Engineer: The target is a helix-destabilizing protein from Gammaproteobacteria: MIRALVTGTLHNDPQARTSQNGKPFTTGKLKADATENGIVWVSLIGFQETGERLAALKAGQAISISGRAKLTAWLDKAGDPQAGLDVVIDELVTLRPKPKPKTEPAQAGFDDELTI

The starting nanobody, numbered sequentially along its chain, is: EVQLVESGGGVVQPGRSLRLSCAASGFTFSSYSMHWVRQAPGKGLEWIGNIDVGGSTNYNPSLKSLVTISRDDSTNTLYLQMNSLRAEDTAIYYCARPFEPYISFPLIDLLAYWGKGTLVTVSS

Predicted starting complex, target first:
Amino acid sequence: MIRALVTGTLHNDPQARTSQNGKPFTTGKLKADATENGIVWVSLIGFQETGERLAALKAGQAISISGRAKLTAWLDKAGDPQAGLDVVIDELVTLRPKPKPKTEPAQAGFDDELTI
Amino acid sequence: EVQLVESGGGVVQPGRSLRLSCAASGFTFSSYSMHWVRQAPGKGLEWIGNIDVGGSTNYNPSLKSLVTISRDDSTNTLYLQMNSLRAEDTAIYYCARPFEPYISFPLIDLLAYWGKGTLVTVSS
């Protein structure tokens, strides 16, 4: 079993869903920056309370999740290797948005003060 | 519209083999893991196995010696080969697709679309 901890931003609004057995769950897609290797796309699956918390979120929110993970690999139409990561989340934390970076004094302009 | 149509069911004698097919349409078949599930009379759903986008298969441990799952992405067709059939293999057999592309977890609760099923009866 693989467990993963991933931080990223929600790519789209999570979708509340119902299985054929009437069991509620939520799916989402997390965009994670894998440093120099670019973006890693993570499929999120949440059941019960964790699924409800995921469903209350919106695209663009920053979250950290952990849970059991599965890696999938395939060749795309061009023959290039691709990978995906699926996580059934058992922990989810919303990250506090940073204050807007324009504490720039709307008036002082940018820099003027000429930065280096 | 997503459609899954199973075929190949029927009455077979114990010890024989049978291959079921599932014709898929209405979605990019090659982007989804595909699953087989069965339901014996008076019983709950039993997951048989799946085949991932990359072609890796996972099987229910109680069935792994009896079944082989394959896919043909060029014809959008999923297959279930069953060997050495027994009376307890009598069931309705369903193919199913997850809600999202590239989801590979073999969990029945993640299956969004199901076919109508094909009946297999193993009888003398």

Analyst: Every structure and binding outcome here is a computed prediction rather than a measurement.

Engineer: The first swap in the binder is G54R, at a CDR2 glycine that only grazes target Ala73 and Trp74. Is binding tightened or loosened?

Analyst: Loosened, by the look of the prediction, so the starting design remains the parent. The mutant has no reliable pose, but a long, charged side chain may suit that nonpolar patch poorly.

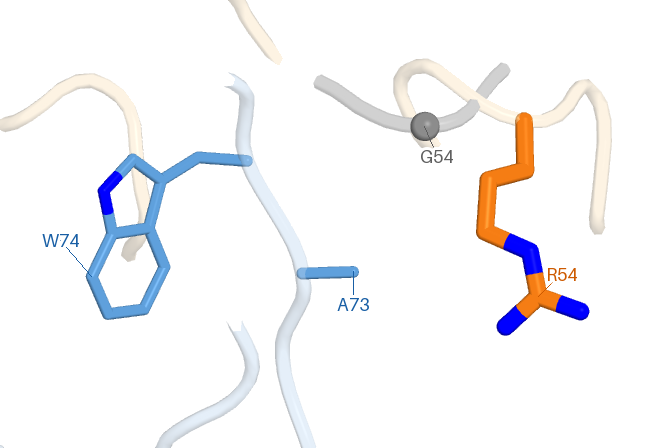
G54R near target Ala73 and Trp74, with the old side chain gray, the new one orange and target residues blue. Each close-up shows one of several predicted models, with close polar atoms joined by dashes; a bond that most other predictions lack is treated as absent in the text.

Engineer: In CDR3, Tyr102 rests against target Trp74. Any binding penalty from Y102W?

Analyst: Yes, a predicted penalty. The new contacts are uncertain, though the larger double ring may not fit where tyrosine does.

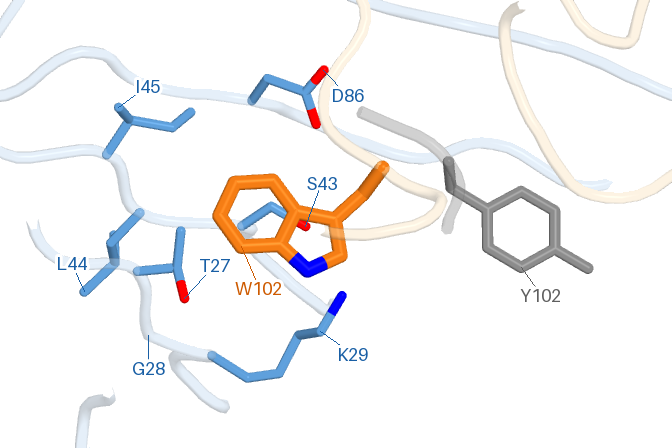
Y102W laid onto the parent's pose, near target Thr27, Lys29, Ser43, Ile45 and Asp86.

Engineer: Also in CDR3, Phe99 touches target Arg17 and Phe25, Ile108 has no steady partner, and Leu110 touches target Phe25 and Ile45. Does F99Y+I108S+L110M make the association less stable?

Analyst: Yes, far less stable in the model, with no dependable pose. Disturbing both neighbors of target Phe25 could be responsible, but the swaps can't be separated.

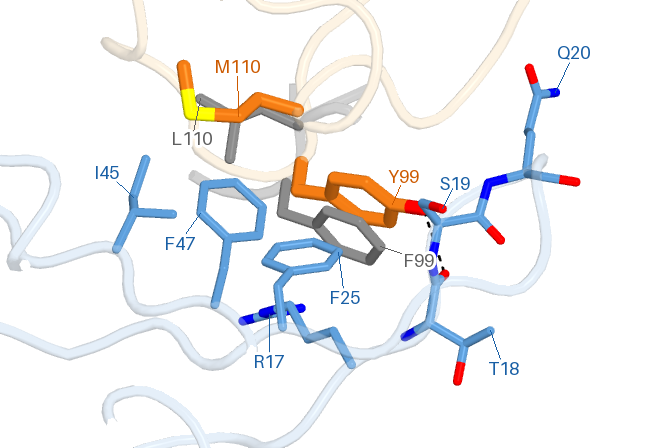
F99Y and L110M near target Arg17, Phe25, Ile45 and Phe47.

Engineer: Binder Asp52, in CDR2, forms a salt bridge with target Lys70. Glu100, in CDR3, forms one with target Arg17 and hydrogen-bonds to target Thr27. How does D52M+E100F+I108E bind compared with the parent?

Analyst: It is predicted to bind far more weakly, and its placement is unresolved. Methionine and phenylalanine cannot form salt bridges, so lost charge pairing is a plausible cause.

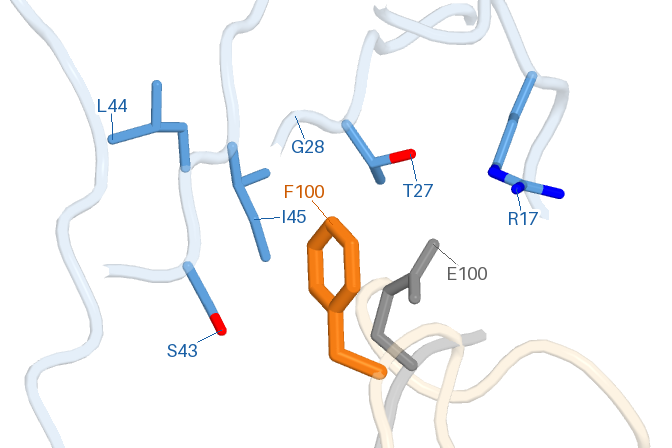
E100F near target Arg17, Thr27, Ser43 and Ile45.

Engineer: F99W+Y102G enlarges the ring beside target Arg17 and Phe25 and removes the one beside target Trp74. Is binding tightened or loosened?

Analyst: Loosened, as modelled, without a trustworthy pose. Glycine gives up aromatic packing and may make CDR3 floppier, though either swap could contribute.

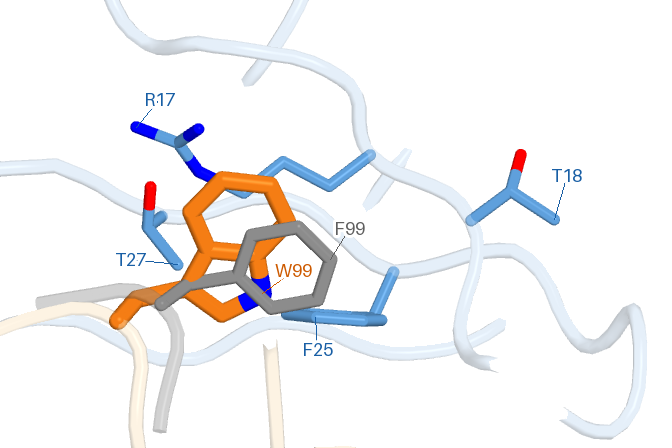
F99W near target Arg17, Thr18, Phe25 and Thr27.

Engineer: Val53, in CDR2, also leans on target Trp74. Any penalty from V53Y+F99W+Y102G?

Analyst: Yes, there is a computed penalty against the parent. The contacts can't be read, but a ring at binder position 53 apparently fails to rescue the other two swaps.

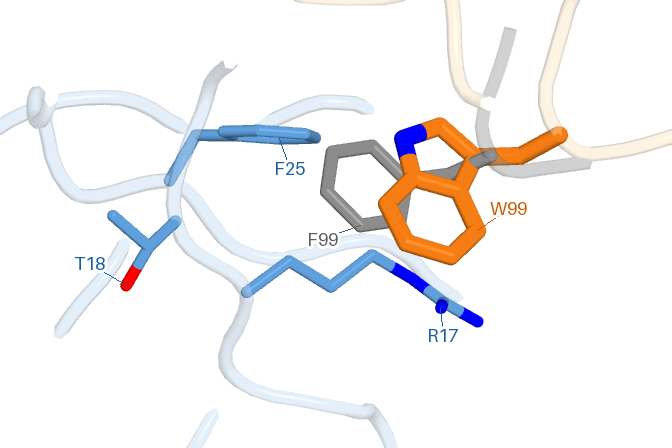
F99W near target Arg17, Thr18 and Phe25.

Engineer: Ser104, in CDR3, hydrogen-bonds to target Lys70, Thr72 and Asp86. Does S104D destabilize the association?

Analyst: Yes, the predicted association is far less stable, and no clear pose emerges. Aspartate would put a negative charge beside target Asp86 and might crowd a snug polar site.

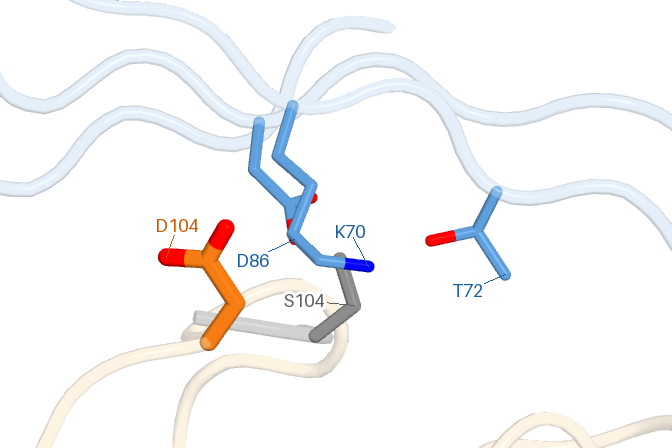
S104D laid onto the parent's pose, near target Lys70, Thr72 and Asp86.

Engineer: In CDR2, Gly54 grazes target Ala73 and Trp74, and Asn58 just reaches target Lys70. Binder Phe99 lies against target Arg17 and Phe25. How does G54M+N58Q+F99W compare with the parent?

Analyst: It is predicted to bind more tightly and becomes the parent. Met54 contacts target Ala73 and Pro81, Gln58 rests on target Lys70, and Trp99 keeps the old ring's partners. Binder Tyr102 gains hydrogen bonds to target Thr72 and Leu75, and binder Val53 moves from target Trp74 to Ala73. Target Lys70 loses its salt bridge with binder Asp52 and its packing with binder Ser104. The longer CDR2 side chains may fill gaps, but no single swap can take the credit.

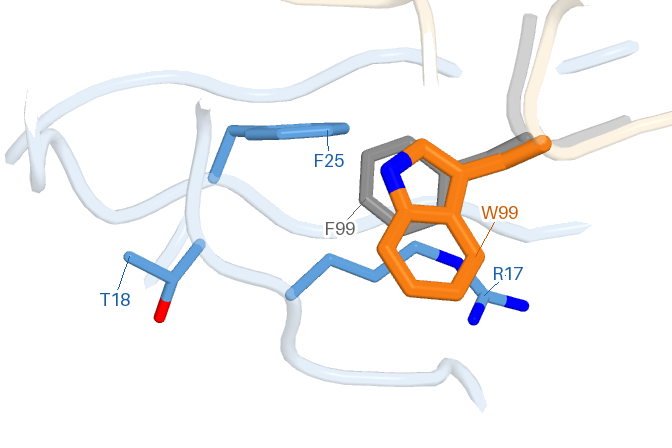
F99W beside target Arg17, Thr18 and Phe25.

Engineer: Phe105, in CDR3, lies across target Ile45, Arg68, Ala69, Lys70, Asp86, Val87 and Val88. With F105Y, is binding tightened or loosened?

Analyst: Greatly tightened, going by the prediction, and the swap is carried forward. Tyr105 contacts target Ile45, Lys70, Asp86 and Val88, and its backbone hydrogen-bonds to that aspartate. A ring with a polar tip may suit this partly greasy, partly charged surface, though the contacts don't explain so large a gain.

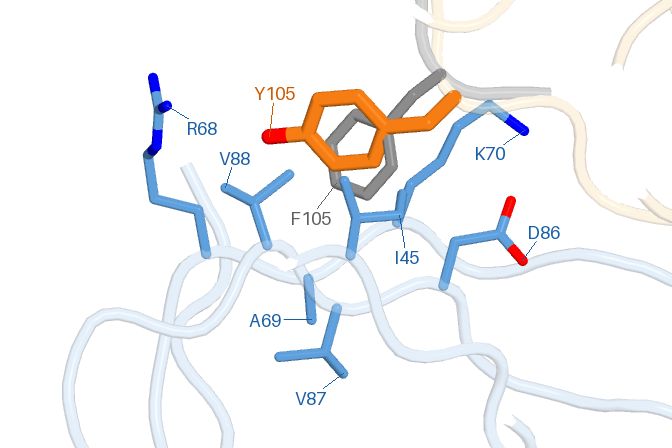
F105Y near target Ile45, Arg68, Lys70, Asp86 and Val88.

Engineer: Binder Met54 now touches target Pro81, while Pro101, in CDR3, brushes target Lys29. Any penalty from M54Y+P101Y?

Analyst: Yes, a large predicted one, with no settled pose. Proline may hold the loop in shape, or a rigid ring may fit badly at position 54.

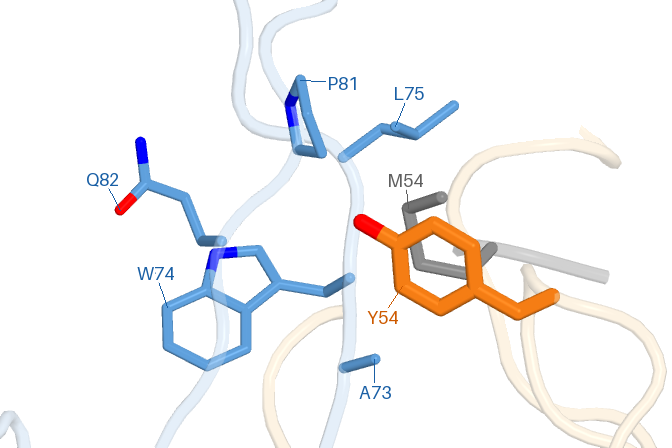
M54Y near target Ala73, Trp74, Leu75 and Pro81.

Engineer: Binder Glu100 pairs with target Arg17 and Thr27, and binder Leu110 sits against target Phe25 and Ile45. Does E100V+L110F make the association less stable?

Analyst: Yes, far less stable as computed, and the new contacts are unknown. Valine cannot replace the salt bridge or hydrogen bond, and phenylalanine may be too bulky.

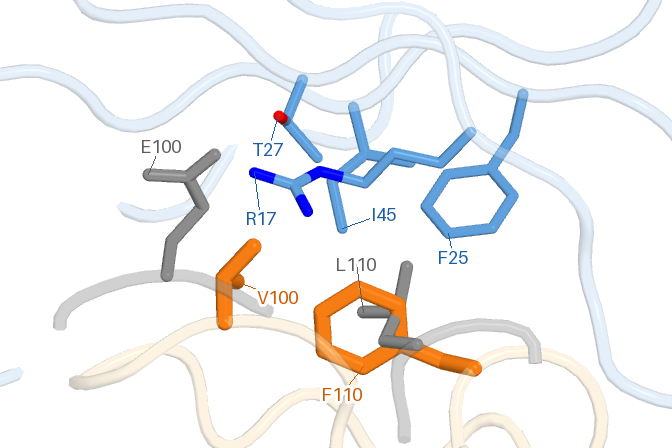
E100V and L110F near target Arg17, Phe25, Thr27 and Ile45.

Engineer: Binder Trp99 contacts target Arg17 and Phe25, while Ala112, in CDR3, has no lasting contact. How does W99F+A112G bind relative to the parent?

Analyst: More tightly in the model, so both swaps are kept. Phe99 has the same partners, and Gly112 still has none. Binder Val53 regains target Trp74, binder Met54 trades target Pro81 for Trp74 and Leu75, and binder Tyr102 loses its hydrogen bonds to target Thr72 and Leu75. The smaller ring or a more pliable loop may help the nanobody settle.

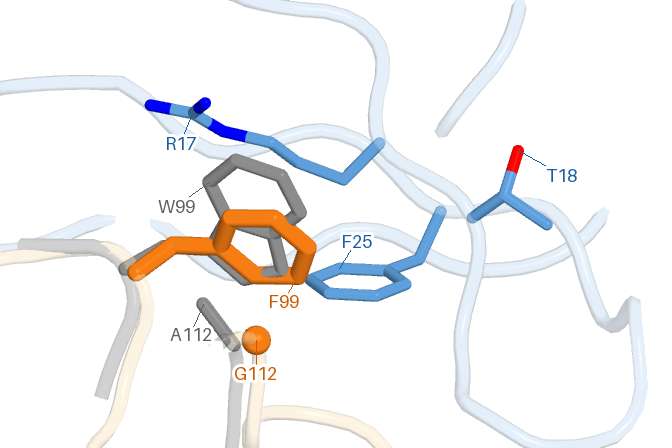
W99F and A112G, with target Arg17, Thr18 and Phe25.

Engineer: Binder Ser104 hydrogen-bonds to target Lys70 and Asp86, and binder Tyr105 covers the patch around them. With S104Y+Y105W, is binding tightened or loosened?

Analyst: Greatly loosened, the prediction suggests. There is no credible pose, but two enlarged neighbors probably overfill the site.

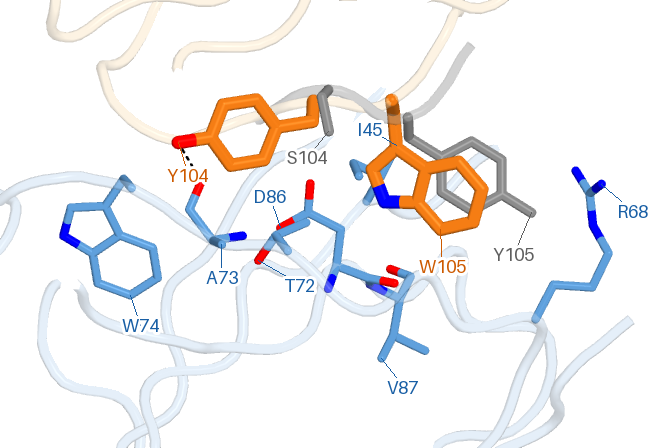
S104Y and Y105W near target Ile45, Arg68, Thr72, Trp74 and Asp86.

Engineer: Any penalty from L110F alone, at the leucine touching target Phe25 and Ile45?

Analyst: Yes, a large computed penalty. Phe110 touches the same two residues, so the contacts don't explain it. A flat ring may fit there less well than a branched chain.

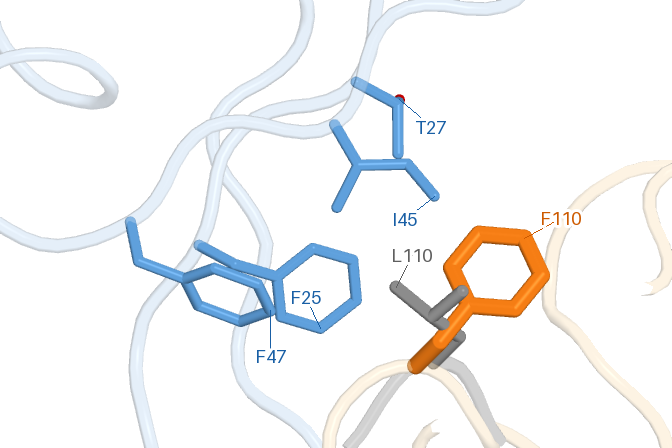
L110F near target Phe25, Thr27, Ile45 and Phe47.

Engineer: Binder Met54 spans target Ala73, Trp74 and Leu75, and binder Tyr105 covers target Ile45, Arg68, Ala69, Lys70, Asp86 and Val88. Does M54I+Y105Q destabilize the association?

Analyst: Yes, it is expected to be less stable. Ile54 reaches only target Ala73. Gln105 hydrogen-bonds to the backbone of target Asp86 but misses target Arg68 and Ala69. Binder Val53 picks up target Ala73 and Leu75, and binder Tyr102 bonds to target Thr72, which apparently doesn't offset the reduced coverage.

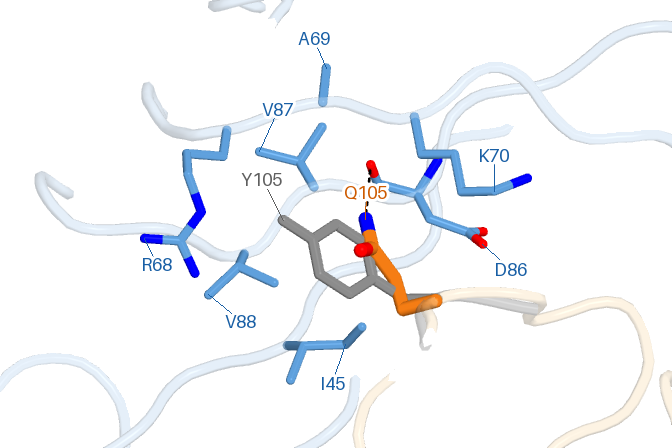
Y105Q near target Ile45, Arg68, Lys70, Asp86 and Val88.

Engineer: L110Y replaces the leucine against target Phe25 and Ile45. How does this mutant compare with the parent?

Analyst: It is predicted to bind far more weakly. Tyr110 keeps only target Phe25, binder Tyr105 loses target Ile45, and binder Asp109 loses its salt bridge to target Lys23. As with phenylalanine, a ring seems ill suited here, and this one may displace its neighbors.

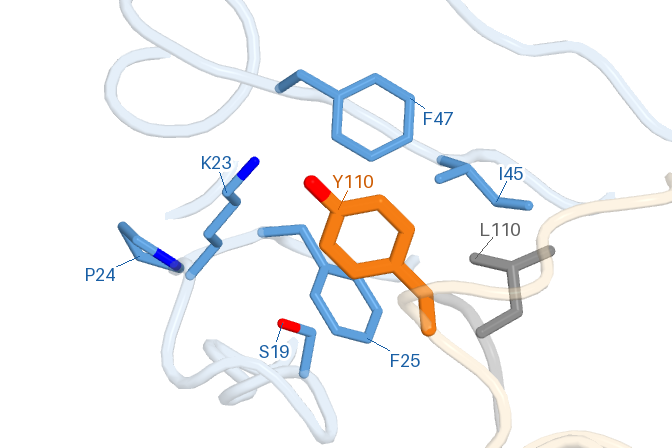
L110Y near target Ser19, Lys23, Phe25, Ile45 and Phe47.

Engineer: Binder Phe99 rests on target Arg17 and Phe25. With F99M, is binding tightened or loosened?

Analyst: Much loosened, by the look of the model, with the pose left uncertain. Methionine is hydrophobic but lacks the flat aromatic face that probably suits an arginine and another ring.

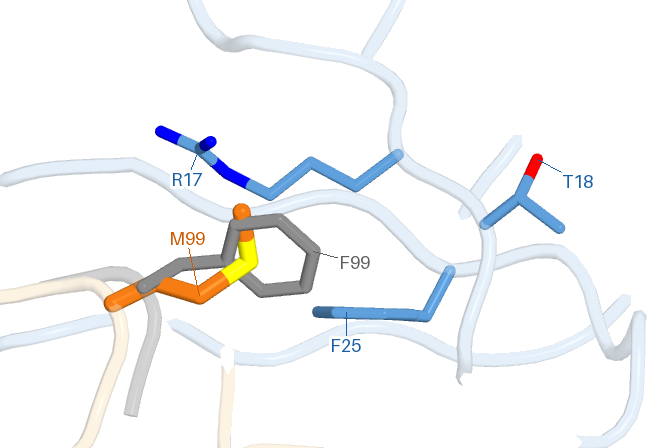
F99M near target Arg17, Thr18 and Phe25.

Engineer: Leu107, in CDR3, touches target Phe47. Any penalty from L107D?

Analyst: Yes, a heavy predicted one, with no reliable placement. Aspartate would likely have to shed water beside a nonpolar ring that offers its charge no partner.

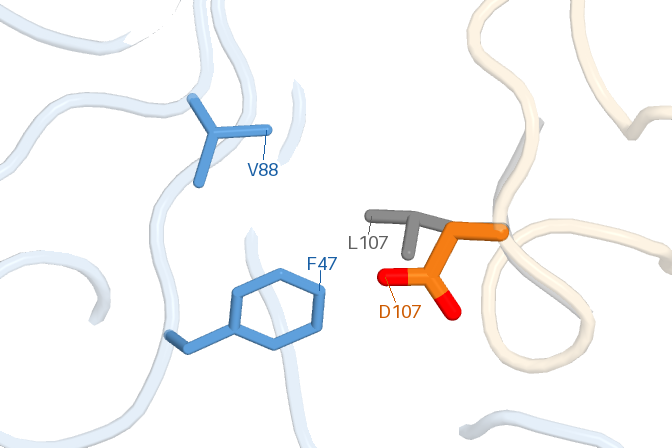
L107D near target Phe47 and Val88.

Engineer: Binder Ser104 and Tyr105 engage the patch around target Lys70 and Asp86, and binder Leu110 meets target Phe25 and Ile45. Does S104G+Y105V+L110N make the association less stable?

Analyst: Yes, far less stable in the prediction, and the contacts are unresolved. A hydroxyl, a broad ring and a hydrophobic side chain go together, so any of those losses could matter.

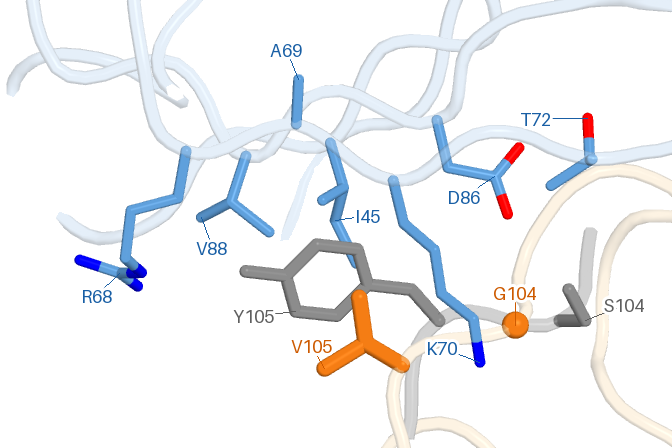
S104G and Y105V near target Ile45, Lys70, Thr72, Asp86 and Val88.

Engineer: Which design comes out best overall?

Analyst: The one carrying G54M+N58Q+F105Y+A112G, with position 99 back at phenylalanine. It is predicted to bind far better than the start, with a confidently modelled interface: EVQLVESGGGVVQPGRSLRLSCAASGFTFSSYSMHWVRQAPGKGLEWIGNIDVMGSTQYNPSLKSLVTISRDDSTNTLYLQMNSLRAEDTAIYYCARPFEPYISYPLIDLLGYWGKGTLVTVSS

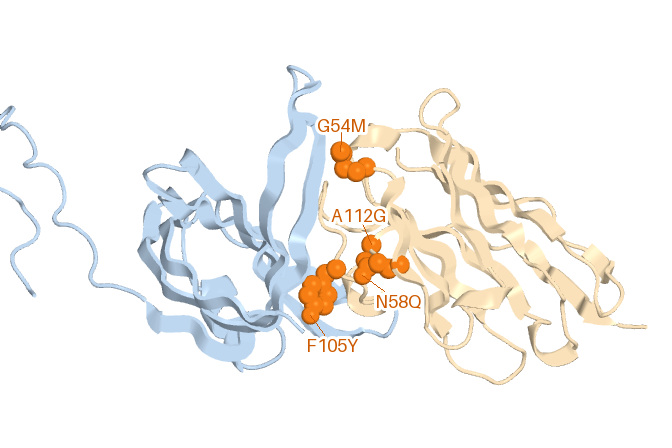
The whole final complex, target pale blue and binder pale orange, with side chains that differ from the start as orange spheres.

Engineer: What does this target want from a binder?

Analyst: The predictions favor an interface carried mainly by CDR3. That means tyrosine at 105 over target Ile45, Lys70, Asp86 and Val88, and a small, neutral serine at 104 bonding to target Lys70 and Asp86. They favor an aromatic ring at 99 against target Arg17 and Phe25, leucine at 107 against target Phe47, and leucine at 110 against target Phe25 and Ile45. Binder Tyr102 rests on target Trp74, while binder Glu100 and Asp109 pair with target Arg17 and Lys23. In CDR2, flexible Met54 and Gln58 appear useful, though they are favored only in combination with another swap, as is Gly112 in CDR3.

The predictions argue against aspartate at binder positions 104 and 107, rings at 110, methionine at 99, tryptophan at 102 and arginine at 54. On the less direct evidence of combined swaps, they also favor leaving binder Glu100 and Pro101 alone.